The target is an aminopeptidase P family N-terminal domain-containing protein from an unclassified Mesorhizobium, possibly just one domain of it.

Target sequence: MANTQSSLAPGLPFSEAEYNRRWQAVLDRFQEFGVDAVISTFSRNHQYLTGHAASGSYARPYYLIIAPHVPRTNIVRLFDEWNVRTKSIPLKINTYHQFTEAGKVCAEVMRSLGLDRGRVGMELDLFGMTARDAMEL

Starting minibinder: SLEVVREVMKVVREVSPNARLEEYVVVDDYIVFVLSGVDIEVEEFYARARKKLKKKGFDIWAKEDRGKVYLQVRAQ

Predicted structure:
């Protein structure tokens, strides 16, 4: 396996610049909401930010990590990894085997990114989030 | 399908004779084969398996994780 993330997949509907704009728009809201990172768990937001959402999986958590100064990073089930690699913008992909491990892997990844001491928001709050909700994470 | 599984495993054993299929799982448009006993580096396994499976109309990807090879196969 190559260790290099592939470039943009051929079927992505928007330019790299448009995905960069979308990511920056989210990051621009961080100070307003008092968060250091957002963990996005909704497939609609994954589609919006990366061009890909896992289909038909209710028991296969996908966490997209959004924070300044870190790579665009996700946590995904190992069996879904190939779709992410072939259908998304470039991401630093982290995998889990069983859905019961997903939270632990996410926590380990957040720690490795230096985000374990910060205020973390969820994406339901990203588009309508209050500062109080972000602080409770 | 079971026929795809048999065809793919024939190639797997040609490339890595001691490989054993522990399970397979259908994920959207591809099948994940969980293999133990792959005695060569995953990069070499991938290159050799891809050459053979591409001729049979399959696209593939392979990753090693926790001592097992996860071979992913889809029709192309």
């Amino acid at each position: 396996m190559a260790n290099t993330q592939s470039s943009l997949a051929p079927g992505l509907p928007f330019s790299e610049a448009e995905y960069n704009r979308r990511w920056q728009a989210v990051l621009d809201r961080f100070q307003e909401f008092g968060v250091d990172a957002v963990i996005s768990t909704f497939s609609r937001n994954h589609q919006y930010l990366t061009g890909h959402a896992a289909s038909g999986s209710y028991a296969r958590p996908y966490y997209l990590i959004i924070a300044p100064h870190v790579p665009r990073t996700n946590i995904v089930r190992l069996f879904d990894e190939w779709n992410v690699r072939t259908k998304s913008i470039p991401l630093k992909i982290n995998t889990y085997h069983q859905f019961t491990e997903a939270g632990k892997v996410c926590a380990e990844v957040m720690r490795s990114l230096g985000l374990d001491r910060g205020r973390v928001g969820m994406e339901l709050d990203l588009f309508g989030m209050t500062a109080r909700d972000a602080m409770e994470l | 399908s079971l026929e795809v599984v048999r065809e793919v495993m024939k190639v797997v054993r040609e490339v890595s004779p001691n490989a054993r299929l522990e399970e397979y799982v259908v994920v959207d448009d591809y099948i994940v084969f969980v293999l133990s006993g792959v005695d060569i580096e995953v990069e070499e396994f991938y290159a050799r398996a891809r050459k053979k499976l591409k001729k049979k109309g399959f696209d593939i990807w392979a990753k090693e994780d926790r001592g097992k090879v996860y071979l992913q196969v889809r029709a192309q």

Nothing here has been measured: all structures and effects on binding are a model's predictions.

## Trial 1: E43S + R74F

E43S + R74F is predicted to make the binder inferior to its parent, the starting design. Binder Glu43 lies on a helix and makes no lasting contact with the target. Arg74, on the fourth strand, rests against target Trp82, its positive charge close to that of target Lys87. Removing that repulsion might seem helpful, but the variant cannot be placed on the target with confidence, and neither substitution can be singled out as the cause.

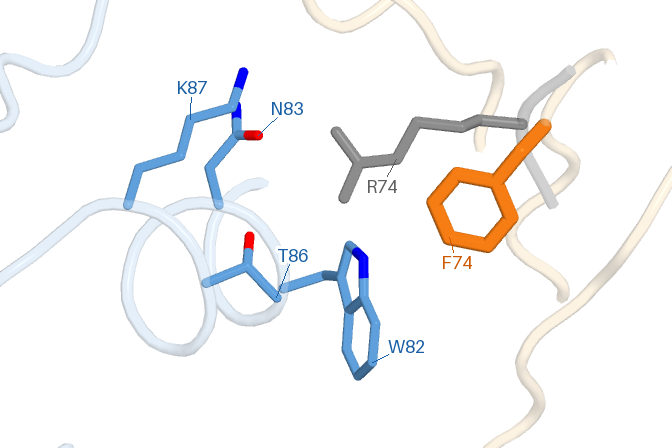
R74F near target Trp82, Asn83, Thr86 and Lys87, with the old side chain in gray, the new one in orange and the target's residues in blue. Only one of the repeated predictions is pictured each time, with dashes for its possible hydrogen bonds; the text goes by what most predictions agree on, which may be fewer bonds.

## Trial 2: V27W + V73F

V27W + V73F improves on the parent in predicted binding, and both substitutions are carried forward. Val27, on the binder's first strand, touches only target Phe79. Tryptophan keeps that contact, reaches target Arg60, Arg77 and Asp80, and hydrogen-bonds to Asp80 and the Phe79 backbone. Binder Asp28 gains a salt bridge to Arg60, while binder Val34 loses its hold on Phe79.

Binder position 73 only grazes target Trp82, whether valine or phenylalanine. The visible gains center on Trp27, but a contribution from Phe73, perhaps through the binder's own fold, cannot be excluded.

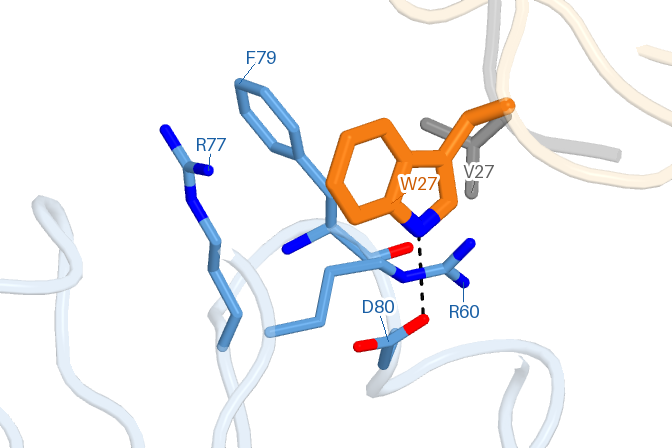
V27W with target Arg60, Arg77, Phe79 and Asp80.

## Trial 3: D29W

The computed affinity of the D29W variant comes out far behind the parent's. Asp29 sits in the loop between the binder's first two strands and only brushes target Asn83 and Lys87. With tryptophan there, no reliable binding arrangement emerges. A bulky, uncharged ring may suit neither this short turn nor the polar surface facing it.

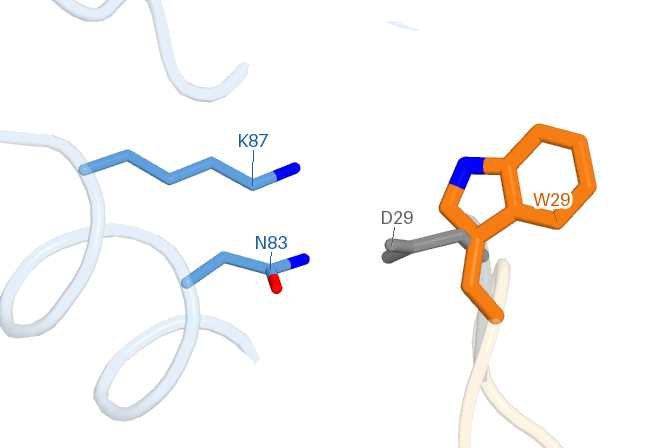
D29W beside target Asn83 and Lys87.

## Trial 4: Q72Y

With Q72Y, the complex is expected to be much more stable, and this variant becomes the parent. Gln72, on the binder's fourth strand, lies against target Trp82. Tyrosine retains that contact, adds one with target Phe79 and hydrogen-bonds to the backbone of target Leu78. It probably fits so well because it offers both a ring for the aromatic patch and a hydroxyl for the exposed main chain.

Binder Trp61 also settles against target Arg85. The gain comes despite the loss of hydrogen bonds from binder Trp27 to the Phe79 backbone and from binder Arg74 to target Asn83, and of binder Lys63's contact with Leu78.

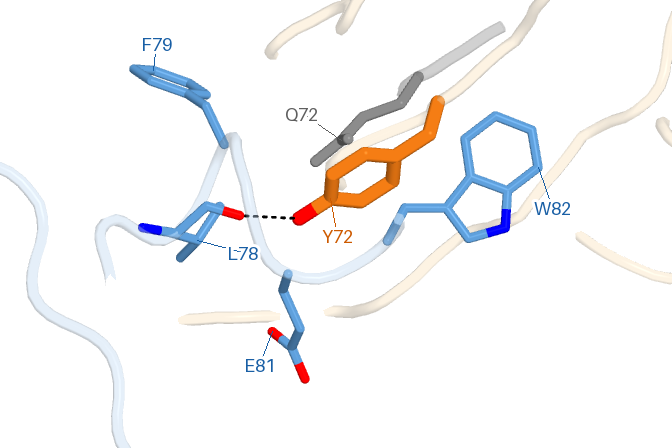
Q72Y among target Leu78, Phe79, Glu81 and Trp82.

## Trial 5: Y30S + W61F

Y30S + W61F is predicted to leave the binder far less potent at binding than the parent. Tyr30, on its second strand, hydrogen-bonds to the backbone of target Phe79 and leans on Trp82 and Asn83, whereas serine hardly reaches Asn83. Trp61, on the third strand, covers target Glu81, Trp82 and Arg85, of which phenylalanine keeps only Trp82.

Binder Asp28 also loses its hydrogen bond to Asn83. New contacts, including a salt bridge from binder Asp29 to target Lys87, evidently do not compensate. Both substitutions uncover part of the target helix, so the cost cannot be divided between them.

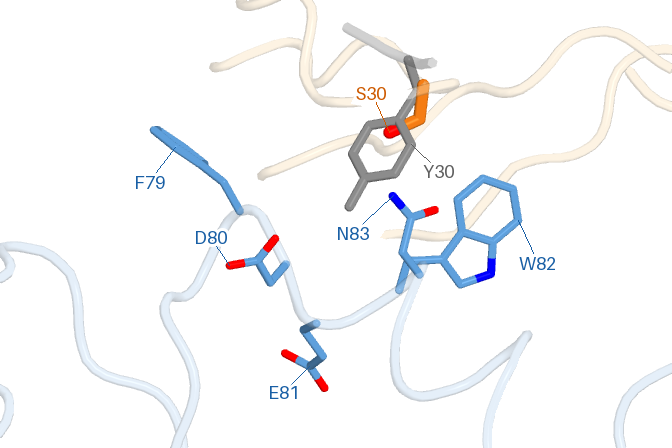
Y30S facing the target stretch from Phe79 to Asn83.

## Trial 6: R74M

In modelled binding, R74M makes the binder inferior to the parent. Methionine preserves the contact that Arg74 makes with target Trp82 and removes the positive charge near target Lys87, so the contacts do not explain the decline. Since the phenylalanine variant also fared worse, this position may prefer a polar tip to a wholly hydrophobic side chain.

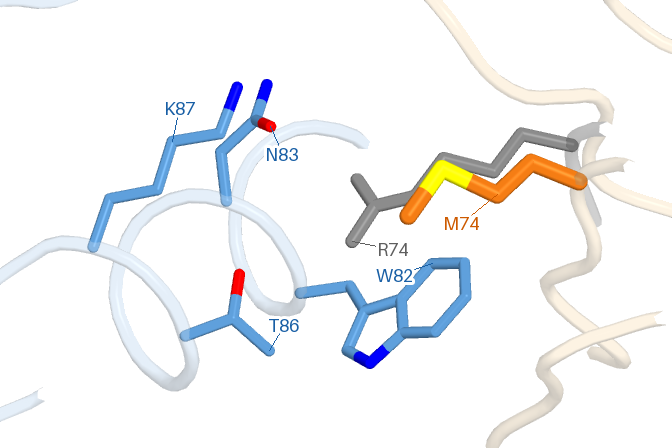
R74M with target Trp82, Asn83, Thr86 and Lys87.

## Trial 7: D29S

D29S is a step back from the parent in predicted binding. Binder Asp29 lightly touches target Asn83 and Lys87, while serine retains only the faint Asn83 contact. Binder Arg74 no longer sits close to Lys87, to no net benefit. Because small serine and large tryptophan both fall short, bulk cannot be the whole story at position 29. A negative charge near Lys87 probably helps even without close contact.

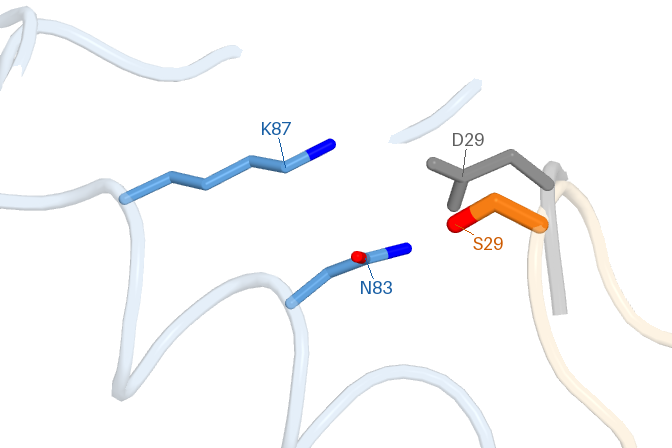
D29S beside target Asn83 and Lys87.

## Trial 8: D28L

Set against the parent, the predicted affinity of D28L falls far behind. Asp28, in the same binder loop, hydrogen-bonds to target Asn83 and forms a salt bridge with Lys87. Leucine is similar in size but can do neither, and it merely skims target Ser55, Asp80 and Asn83. Trading polar bonds for so little hydrophobic contact is the likely cost.

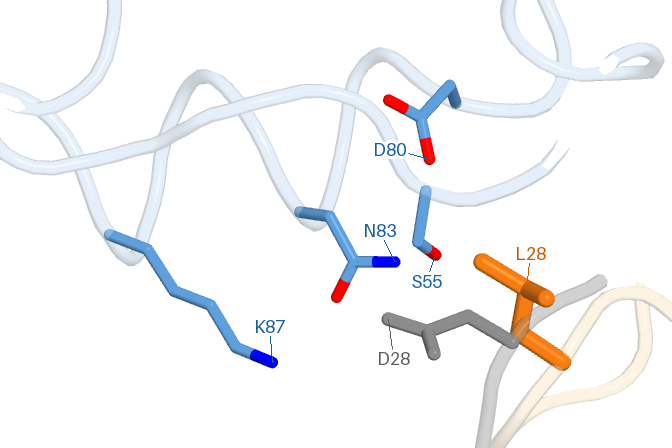
D28L near target Ser55, Asp80, Asn83 and Lys87.

## Trial 9: W27E + D28P

If the binder acquires W27E + D28P, the modelled complex is much less stable. Glu27 forms salt bridges with target Arg60 and Arg77, but gives up the tryptophan's contact with Phe79 and brings a negative charge close to target Asp80, previously a hydrogen-bond partner. Pro28 has no persistent contact, so the aspartate's bonds to target Asn83 and Lys87 disappear.

Binder Asp29 takes over the Lys87 salt bridge and binder Val34 returns to Phe79, without rescuing the design. Either substitution could be responsible, and proline may also distort the turn.

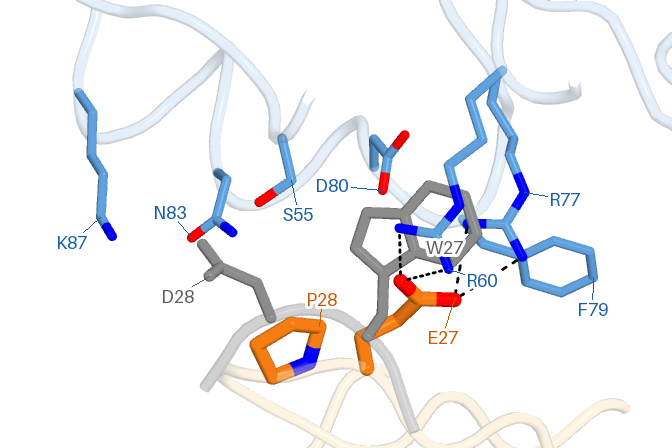
W27E + D28P with target Arg60, Arg77, Phe79, Asp80, Asn83 and Lys87.

## Trial 10: W27M

W27M is expected to make the binder less potent at binding than the parent. Methionine still lies against target Phe79 and Asp80, but loses Arg60, Arg77 and the hydrogen bond to Asp80. Binder Asp28 also lets go of target Asn83. Gains elsewhere, including binder Asp29 pairing with target Lys87, fall short. In this parent, the tryptophan's broad ring and hydrogen-bonding nitrogen appear to be worth more than a flexible hydrophobic chain.

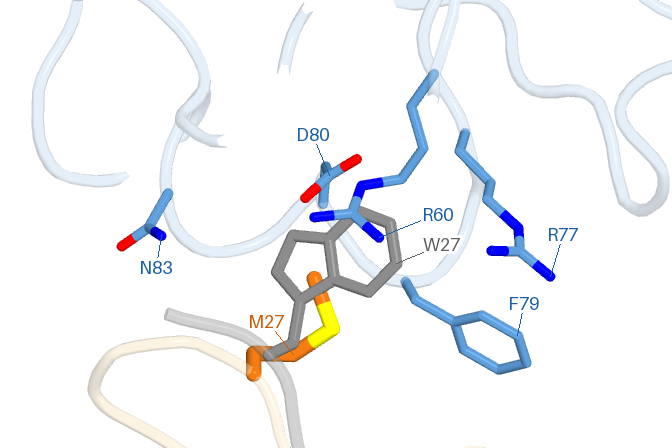
W27M with target Arg60, Arg77, Phe79, Asp80 and Asn83.

## Trial 11: V25L + Y72L

By prediction, V25L + Y72L makes the binder far inferior to the parent. On the binder's first strand, Leu25 contacts target Phe79 just as valine does. Leu72 keeps target Trp82 but loses both Phe79 and the hydrogen bond to the Leu78 backbone. Binder Asp28 and Tyr30 also lose contacts with target Asn83, as does binder Trp61 with Arg85. Given trial 4, removing Tyr72 is the likelier cause, although Leu25 may contribute.

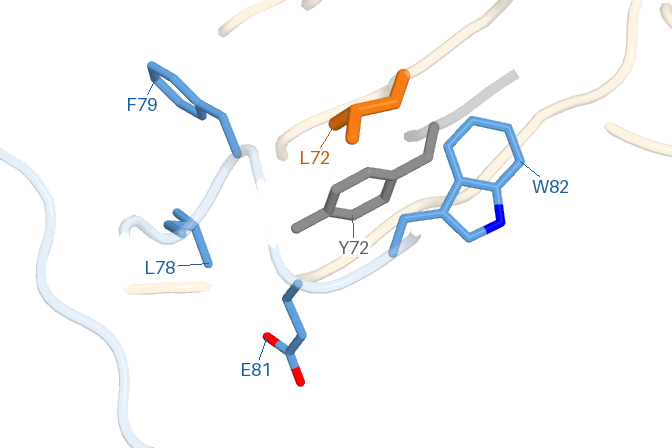
Y72L among target Leu78, Phe79, Glu81 and Trp82.

## Trial 12: V34L

V34L marks a large regression from the parent in computed binding. Val34, on the binder's second strand, is only just in touch with target Phe79, yet the leucine variant has no dependable placement on the target. So faint a contact does not explain the loss. Valine's branching close to the backbone favors a strand, and leucine may disturb the sheet or crowd the residues around Phe79.

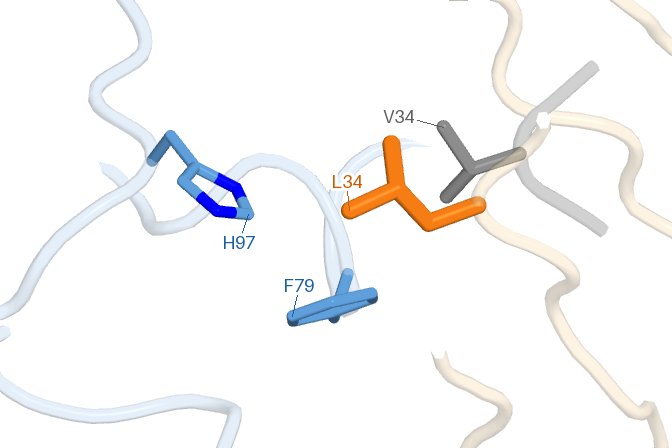
V34L near target Phe79 and His97.

## Trial 13: Y30F + Y72N

The expected affinity of Y30F + Y72N trails the parent's by a wide margin. Binder Phe30 still rests on target Trp82 and Asn83 but lacks the hydroxyl that bonds to the Phe79 backbone. Binder Asn72 keeps Trp82 while losing Phe79 and the bond to the Leu78 backbone.

Binder Trp27 picks up a bond to the Phe79 backbone, and binder Asp29 engages target Asn83 and Lys87 as Asp28 releases Asn83, but this is not enough. The result again fits a need for Tyr72, without establishing what the Tyr30 hydroxyl is worth.

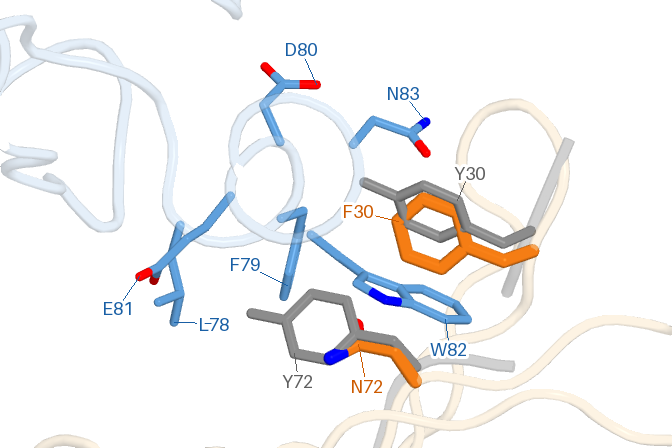
Y30F + Y72N facing the target stretch from Leu78 to Asn83.

## Trial 14: R66V

With R66V, the complex is predicted to be about as stable as before, and the parent is retained. Arg66, in a binder loop, forms a salt bridge with target Glu101, while valine makes no sustained contact. The bridge apparently contributes little, as is common for charge pairs at an interface's edge, where water competes for both partners.

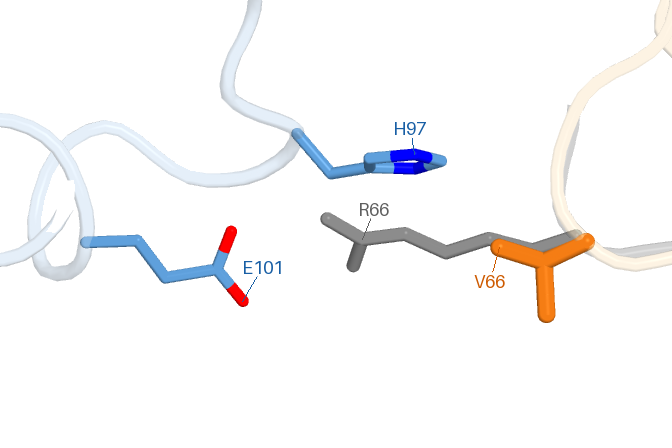
R66V near target His97 and Glu101.

## Trial 15: D65S

D65S leaves the modelled binder about as potent at binding as the parent, and it is not carried forward. Asp65, on the third strand, touches target Leu78, whereas serine hydrogen-bonds to target His97. Binder Lys63 takes up contact with Leu78, and binder Trp27 slips off target Arg77. These exchanges seem to cancel, suggesting that position 65 does not need its charge.

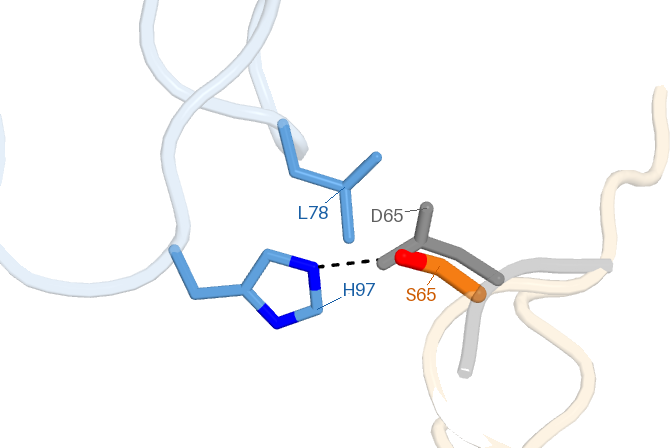
D65S with target Leu78 and His97.

## Trial 16: W27V + Y30D

In predicted binding, W27V + Y30D makes the binder superior to the parent, which it replaces. Restored Val27 gives up target Arg60, Arg77 and the Asp80 hydrogen bond, but nestles against Phe79, Asp80 and Asn83. Asp30 stays against target Trp82 and hydrogen-bonds to the backbone of Asn83 instead of Phe79. Binder Asp29 now bonds to Asn83 and pairs with target Lys87, while Asp28 releases Asn83. Binder Val34 regains Phe79, and binder Arg74 is no longer close to Lys87.

Two smaller side chains may let the turn seat differently against the target helix. Neither is tested alone in this parent, so the credit belongs to the pair. Clearly, though, neither Trp27 nor Tyr30 is indispensable.

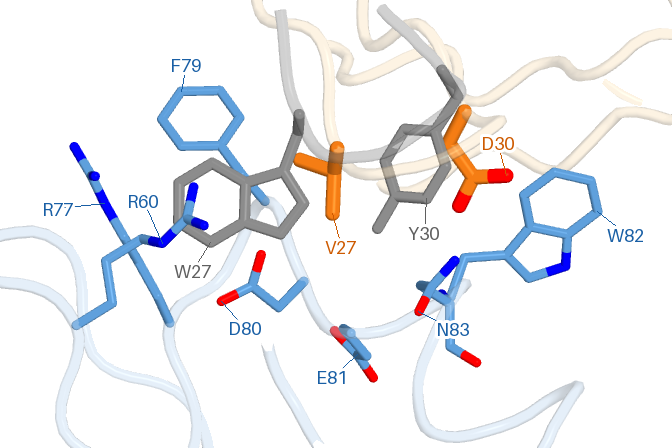
W27V + Y30D with target Arg60, Arg77 and the stretch from Phe79 to Asn83.

## Trial 17: V25I + D29S

V25I + D29S is a regression from the new parent in predicted binding. Binder Ile25 keeps valine's contact with target Phe79. Ser29 loses the hydrogen bond to target Asn83 and the salt bridge to Lys87, which it now scarcely touches. Binder Val27 and Asp30 lose their hold on Asn83 too, as though Asp29 steadies the whole turn. D29S is the likelier cause, since it also hurts alone in trial 7, but Ile25 is not cleared.

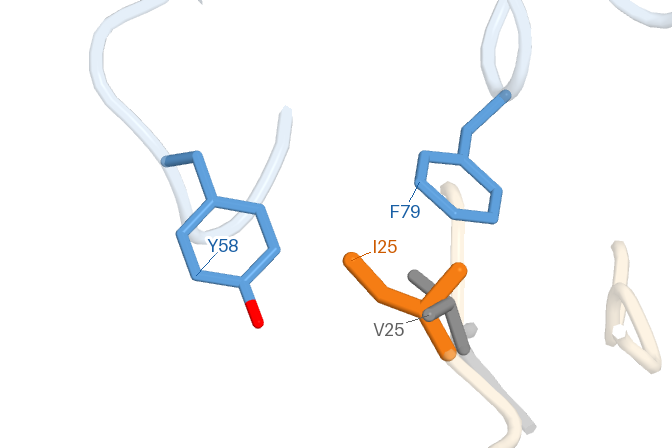
V25I near target Tyr58 and Phe79.

## The final design

The best design is the one from trial 16, carrying Y30D + Q72Y + V73F relative to the start. It is predicted to bind far better than the starting design, and its interface is modelled with confidence.

Final sequence: SLEVVREVMKVVREVSPNARLEEYVVVDDDIVFVLSGVDIEVEEFYARARKKLKKKGFDIWAKEDRGKVYLYFRAQ

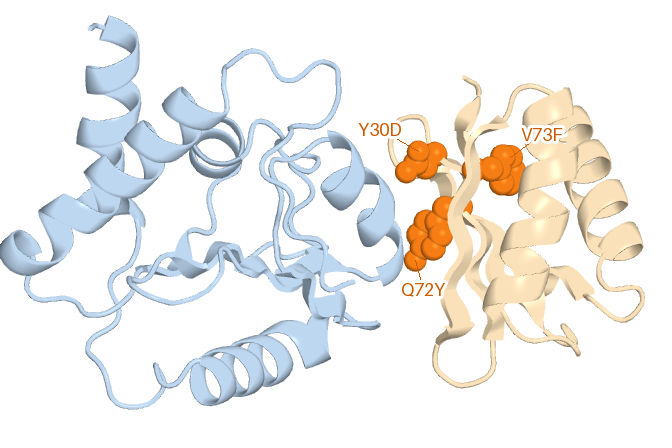
The final complex, with the target in pale blue, the binder in pale orange and the side chains that differ from the start as orange spheres.

## What this target wants

The predictions favor a sheet laid across the target helix bearing Phe79 and Trp82. Tyrosine at binder position 72 is the clearest asset, touching both rings and bonding to the Leu78 backbone. Binder valines 25, 27, 32 and 34 surround Phe79 together with Tyr70, while binder Trp61 covers target Glu81, Trp82 and Arg85, and binder Lys63 pairs with Glu81.

Facing target Asn83 and Lys87, they favor an acidic turn: aspartate at binder positions 28 and 29, and also at 30 when paired with Val27. With Tyr30 in place, tryptophan is the preferred residue at 27. Arginine is favored at binder position 74, where it finally hydrogen-bonds to target Thr86. Binder positions 65 and 66 appear tolerant, and the role of Phe73 remains unresolved.

The predictions argue against replacing Tyr72, enlarging Val34, removing the charge at 28 or 29, or making 74 hydrophobic. They also discourage shrinking 30 and 61 together, or reaching for the target's arginines with Glu27 alongside Pro28.